A minibinder against a YokE-like PH domain

We start with an 83-residue minibinder that rests its third and fourth helices, and the loop between them, against a YokE-like PH domain-containing protein from Methanolobus.

Target sequence: MISKCTKERMREIEKVLGENEEIIDAVTGTVNGMLFGEKSDQLKGVLVLTPKRVLFHYKRKSGYYRSKMYPLEEISNIAFEKGILGANIQMQNSISSLKVTLIPLNENAEEFVRKTKLYISEIIRNKTCQVTGSHDTIEHIKKLSNLNKQGIITNEEFTAKKKQLLGI

Starting design: GKLESYRRLRQLRREGKANYDRIGEVIEVLKGVDPEYARKAKEIVRERRDEFDDEALQVIYNNNIQFGMSVLEAEDPALALLN

The two are predicted to dock like this:
């Protein structure tokens, strides 16, 4: 699944992750590095999924690794797009967007996106279970409503989770 | 025909090494598979010729081969048995 990253690259990515935070999936790709304050509009790196976030991990010309972090609860949209020269992933939060291009087809960007959506839903479920019996149920329903409006979960998923939270 | 195009794409995949000449060969095969896709791919590669390093060229090469084989397999699923 994470077949295209070198062992060295995987070790470097793990350095920026939390204790017991595992890498779920990864795809290699290209972003406009000028949006990250870099000098190249074709910045190569690795888009990584963990249970907590998506991050883009890349090497600067200086040789230092950098990453751009997108906590899963802050992602408003993520989508797969078939491009002319390769697979693309587009992702947004409230303040920015990121487009990753030239993803090798054998890295299955569509599956990466599907998994990301599943882990976003799991974060919401875990927070709900963590506060069982809490007055925070209404706040969780508001968060679910926002995800539904943003297209991250379907109307059916929202309705089912809302009923579960309300005990109906 | 479609079988001959599929076999050519398989041969290009087996050869494995990407460069602009080999990408051109893949695109030429794709003209018989999906002409509009091939036209767009040729334009993008020509217009951005000096922007791609070897790793990017390999991705482009592999993706265009996979695209062509997938289109042909959708039209004749028996072709997948050749893999």
């Amino acid at each position: 699944m994470i077949s295209k990253c070198t062992k060295e690259r995987m070790r470097e990515i793990e350095k920026v992750l939390g204790e017991n935070e595992e890498i779920i999936d990864a795809v290699t790709g290209t972003v406009n590095g000028m949006l990250f304050g870099e000098k190249s509009d074709q910045l190569k790196g690795v888009l990584v999924l963990t249970p907590k976030r998506v991050l883009f991990h890349y090497k600067r010309k200086s040789g230092y690794y950098r990453s751009k972090m997108y906590p899963l609860e802050e992602i408003s949209n993520i989508a797969f797009e078939k491009g002319i020269l390769g697979a693309n992933i587009q992702m947004q939060n409230s303040i920015s967007s990121l487009k990753v291009t030239l993803i090798p087809l054998n890295e299955n960007a569509e599956e990466f996106v599907r998994k990301t959506k599943l882990y976003i839903s799991e974060i919401i479920r875990n927070k709900t279970c963590q506060v069982t019996g809490s007055h925070d149920t209404i706040e969780h329903i508001k968060k679910l409503s926002n995800l539904n409006k943003q297209g991250i979960i379907t109307n059916e998923e929202f309705t089912a989770k809302k009923k579960q939270l309300l005990g109906i | 025909g479609k079988l001959e195009s599929y076999r050519r794409l398989r041969q290009l995949r087996r050869e494995g090494k990407a460069n602009y000449d080999r990408i051109g060969e893949v695109i030429e095969v794709l003209k018989g598979v999906d002409p509009e896709y091939a036209r767009k791919a040729k334009e993008i590669v020509r217009e951005r010729r000096d922007e791609f390093d070897d790793e990017a060229l390999q991705v482009i090469y592999n993706n265009n081969i996979q695209f062509g084989m997938s289109v042909l397999e959708a039209e004749d699923p028996a072709l997948a048995l050749l893999n």

The binder's Tyr37, Lys40, Ile44, Phe52 and Ile60 gather around a target loop carrying Ile84 and Leu85. Its Val59 and Gln66 lie along a second target loop, from Leu102 to Leu105, and its Asn63 hydrogen-bonds to the backbone of both. Binder Asp53 forms a salt bridge with target Lys44. Every structure and outcome here is computed rather than measured.

Our first replacement in the binder is A41M, in helix 3, and the calculation disfavors it. Alanine only grazes target Ile84, and with methionine no reliable binding mode emerges. There may be too little room for a long side chain.

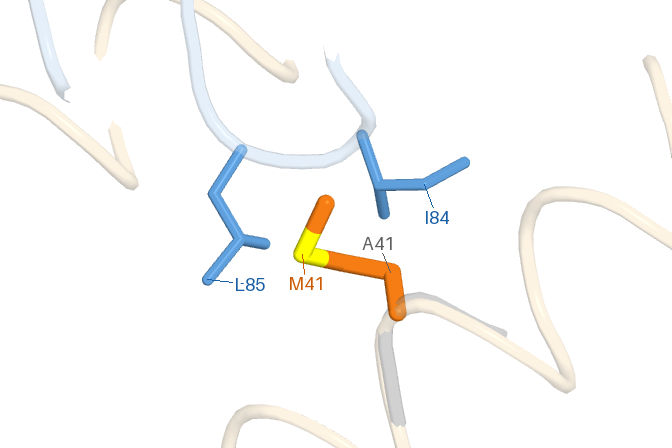
A41M overlaid on the earlier pose near target Ile84 and Leu85, with the old side chain gray, the new one orange and target residues blue. In every panel, a dashed line is a polar contact in that particular model; the description keeps to bonds found in a majority of the models.

Round two pairs R48V in helix 3 with I60F in helix 4, and is expected to reduce affinity. Binder Arg48 hardly reaches target Gln42, whereas Ile60 sits against target Leu85. The variant cannot be placed confidently. A ring might crowd that leucine, but either replacement could be responsible.

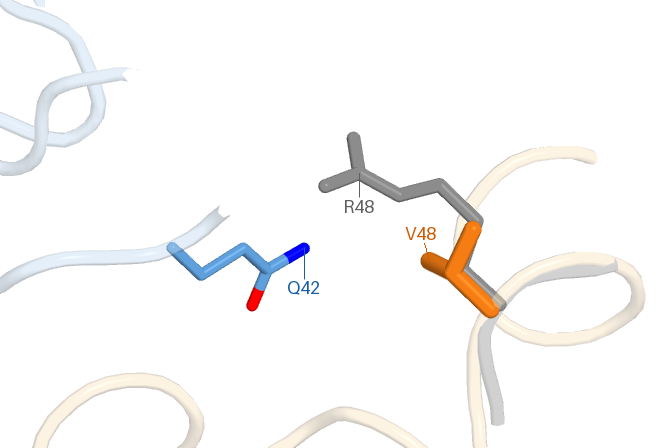
R48V overlaid on the earlier pose, beside target Gln42.

Round three tries E51K in the loop and E55P in helix 4, leaving predicted affinity about the same. The lysine makes a backbone hydrogen bond with target Gln42, while proline gives up a faint contact with target Lys44. Neither glutamate seems essential, and we keep the starting design.

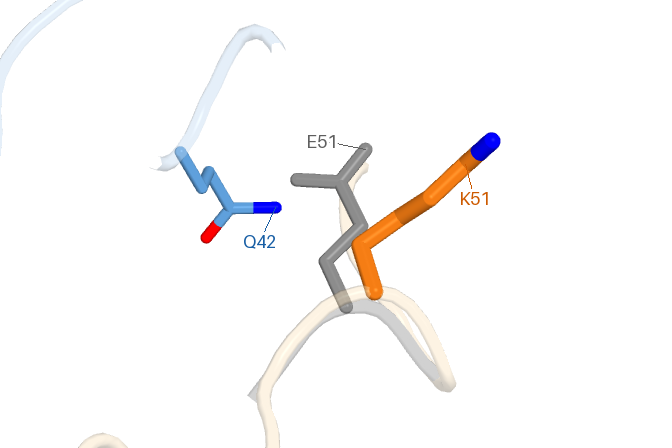
E51K beside target Gln42.

Next comes I44L, in helix 3, which is disfavored. Isoleucine nestles against target Ile84 and Leu85, yet its isomer yields no dependable complex. With size and hydrophobicity nearly unchanged, shape is the likely cause.

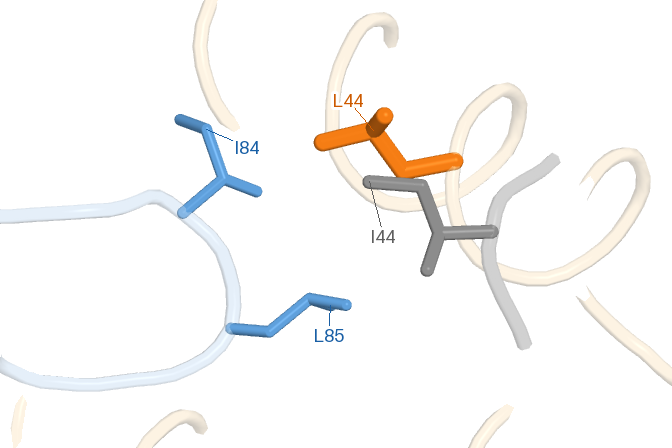
I44L with target Ile84 and Leu85.

In round five, I60V is expected to weaken binding. Valine is one carbon shorter than the isoleucine that meets target Leu85, and the binder's placement becomes uncertain. That extra reach may matter.

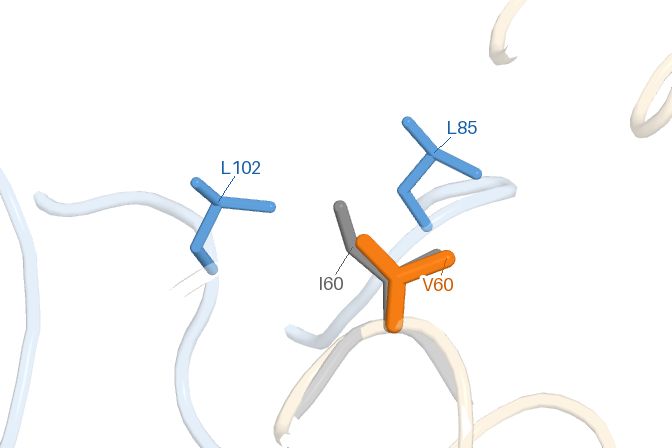
I60V with target Leu85 and Leu102.

Round six combines I44A with N64F, in helix 4, and the calculation strongly favors the pair. Alanine still touches target Ile84 and Leu85. Where asparagine only skimmed Ile84, phenylalanine presses on Leu85, and binder Ile60 now reaches target Leu102, although binder Asn63 and Gln66 shed some contacts. Trimming one helix while adding hydrophobic bulk to the other may seat the target loop better, but we cannot divide the credit. This becomes the best design so far.

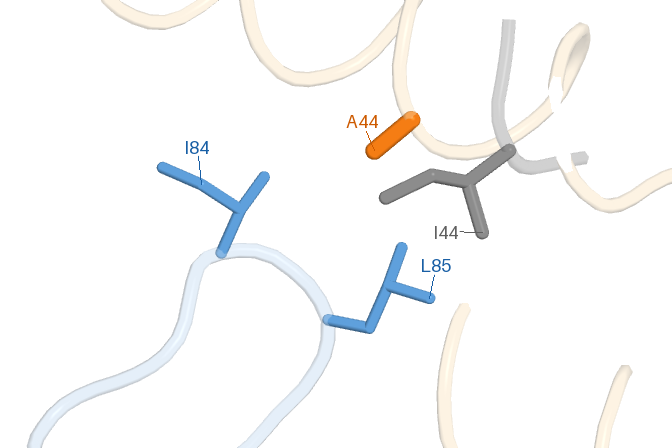
I44A with target Ile84 and Leu85.

On that background, round seven makes N63V, which is expected to reduce affinity sharply. Asparagine hydrogen-bonds to the backbone of target Leu85 and Leu105. Valine touches both residues but has no amide to offer, probably leaving their backbone groups unsatisfied. Binder Tyr37 and Glu51 lose their hydrogen bonds to the target too.

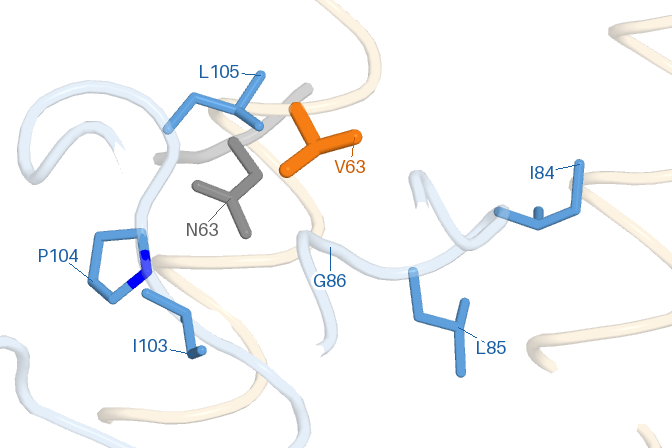
N63V among target Ile84, Leu85, Gly86, Ile103, Pro104 and Leu105.

Round eight, F64Y, is disfavored by the calculation. The ring trades its packing against target Leu85 for a hydrogen bond to the backbone of target Ile84, while binder Tyr37 loses its own bond there. The tyrosines may be competing, so a new hydrogen bond need not be a net gain.

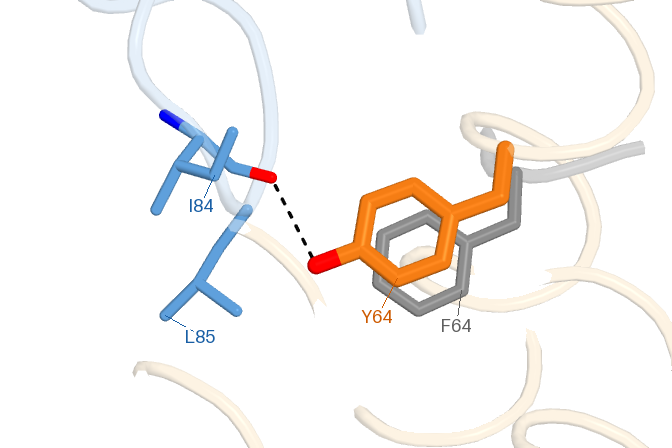
F64Y with target Ile84 and Leu85.

At the same position, F64L makes little difference to predicted affinity. Leucine leaves target Leu85 and merely brushes Ile84. Binder Phe52 also leaves Leu85, but binder Val45 moves in, which may compensate. An aromatic ring seems optional at 64, though the best design so far keeps it.

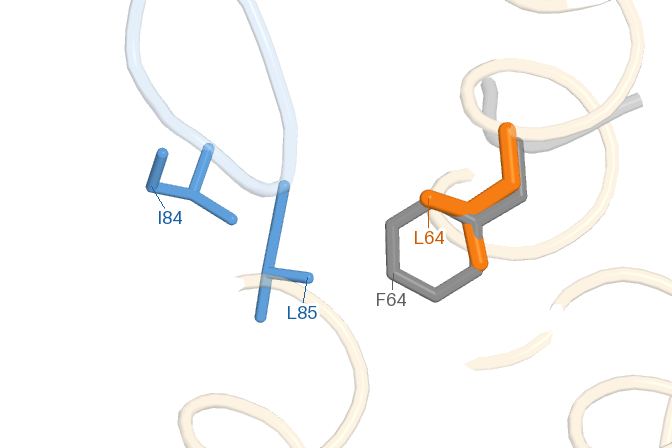
F64L with target Ile84 and Leu85.

Round ten brings K40F, in helix 3, together with E55M, and is strongly disfavored. Like the residues they replace, phenylalanine lies against target Ile84 and methionine against target Lys44. The contacts don't explain the drop, although removing charges, including one beside a target lysine, could contribute.

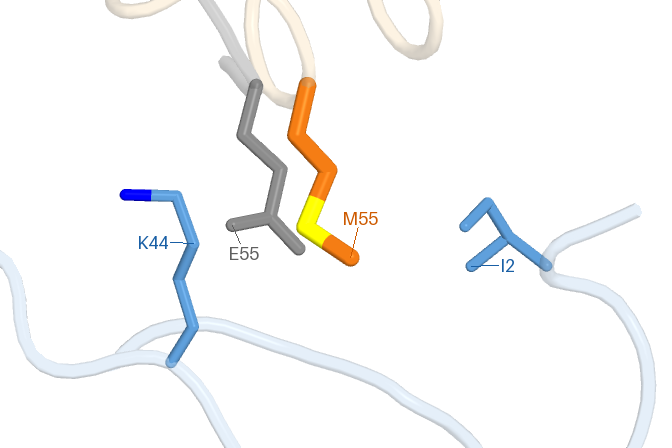
E55M with target Ile2 and Lys44.

In round eleven we have V59A and F64D, both in helix 4, and a large loss of affinity is expected. The old side chains cover target Leu102 and Leu85 respectively, and the variant finds no convincing pose. Putting a carboxylate against leucine is plausibly costly, but this round alone cannot separate the replacements.

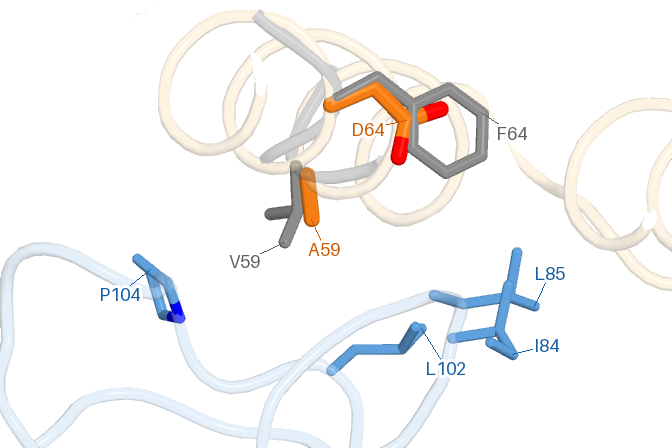
F64D and V59A overlaid on the earlier pose, with target Ile84, Leu85, Leu102 and Pro104.

Round twelve is K40W alone, which the calculation heavily disfavors. Tryptophan keeps lysine's contact with target Ile84, and binder Phe64 joins it, but binder Tyr37 no longer packs there. The bulky ring may disturb its neighbors, or the lysine's charge may be missed.

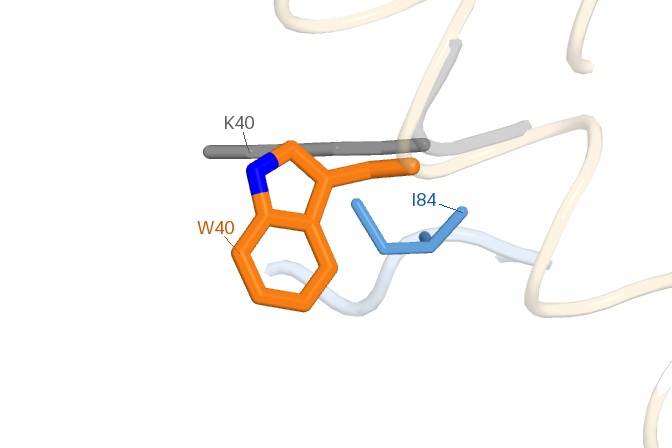
K40W beside target Ile84.

Round thirteen turns to the binder's loop with D53E, which is expected to enhance affinity. The salt bridge to target Lys44 goes. Instead, glutamate hydrogen-bonds to target Ser40 and lies against target Gln42, with a backbone hydrogen bond there as well. Its longer reach apparently outweighs approaching the like charge of target Asp41. We carry Glu53 forward.

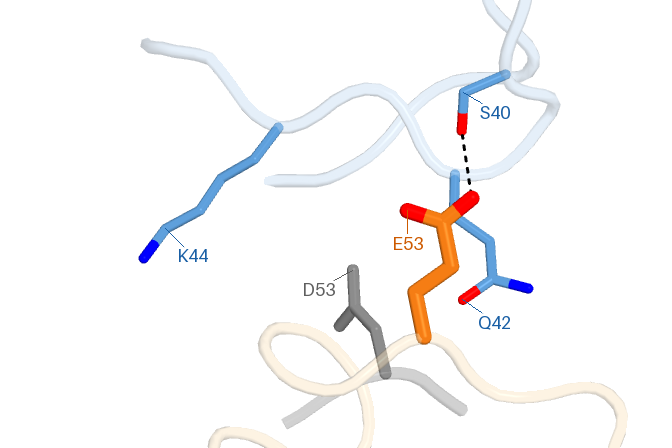
D53E with target Ser40, Gln42 and Lys44.

K40I and N63F come together in round fourteen and are strongly disfavored. They remove the lysine lying on target Ile84 and the amide bonded to the backbone of target Leu85 and Leu105, and no trustworthy complex results. Both positions have been sensitive before, so either could account for it.

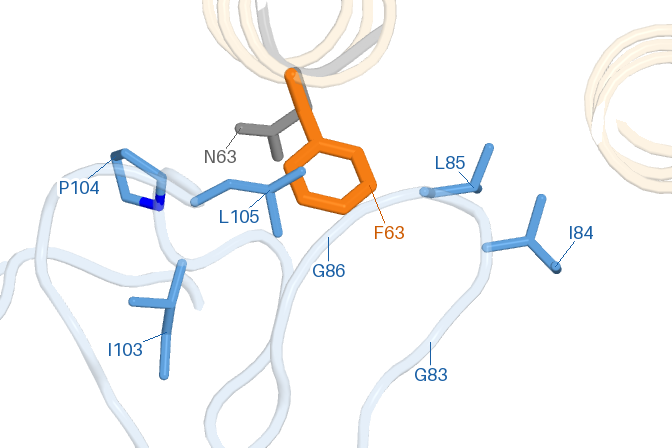
N63F overlaid on the earlier pose, with target Gly83, Ile84, Leu85, Gly86, Ile103, Pro104 and Leu105.

Round fifteen takes V59A by itself, and the calculation favors it. Valine rests on target Leu102, which alanine scarcely reaches, so the contacts offer no clear reason. Perhaps a smaller side chain lets helix 4 settle more comfortably. Ala59 joins the best design so far, and F64D now looks the likelier culprit in round eleven.

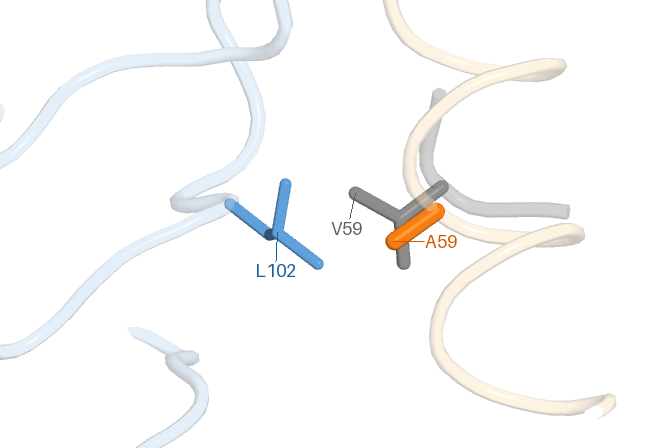
V59A beside target Leu102.

With E51A and E53D, round sixteen is expected to reduce affinity. Both positions keep their backbone hydrogen bonds with target Gln42. The shorter aspartate escapes target Asp41 but loses the bond to target Ser40. That fits the idea that reach matters, though the alanine may also contribute.

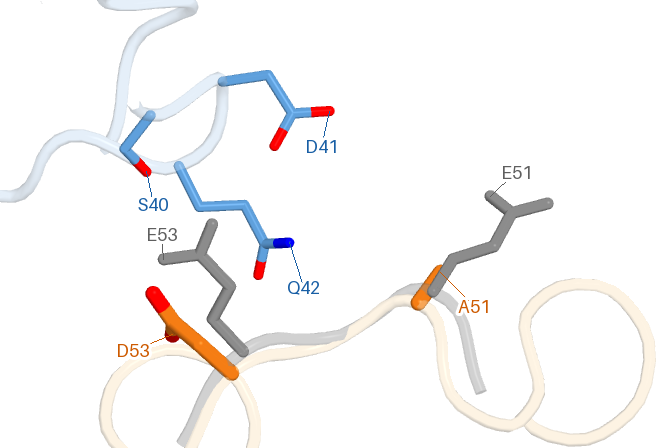
E53D and E51A with target Ser40, Asp41 and Gln42.

Round seventeen joins F52M, in the loop, to F64L, and is disfavored by a wide margin. Both phenylalanines lean on target Leu85. Methionine leaves it for a glancing contact with target Gln42, and the new leucine hardly meets it, although binder Val45 again moves in. Since F64L alone was neutral in an earlier design, the cost probably comes from losing Phe52 or both rings together.

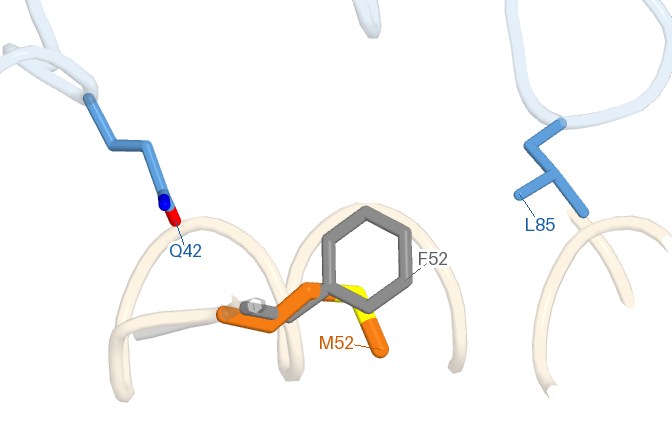
F52M with target Gln42 and Leu85.

The best design overall is therefore the one from round fifteen, carrying I44A, D53E, V59A and N64F. It is strongly favored over the start, and its interface is predicted with confidence.

Final design: GKLESYRRLRQLRREGKANYDRIGEVIEVLKGVDPEYARKAKEAVRERRDEFEDEALQAIYNNFIQFGMSVLEAEDPALALLN

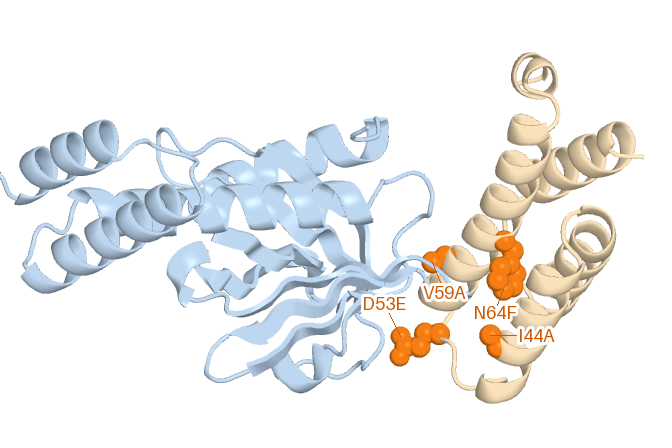
The final complex, with the target pale blue, the binder pale orange and the side chains that differ from the start as orange spheres.

So what does this target want? The predictions favor a hydrophobic cradle for its Ile84 and Leu85, built from the binder's Tyr37, Phe52 and Ile60, with a small alanine at 44 paired with phenylalanine or leucine at 64. They favor keeping the binder's flexible, charged Lys40, and hydrogen bonds to the target backbone from binder Tyr37 and especially Asn63. They also prefer glutamate at binder position 53, long enough to reach target Ser40, and alanine at 59, opposite target Leu102.

In the binder, the predictions argue against large hydrophobic residues at 40 or 41, leucine at 44, shortening Ile60, nonpolar replacements for Asn63, a hydroxyl or negative charge at 64, and giving up the rings at 52 and 64 together.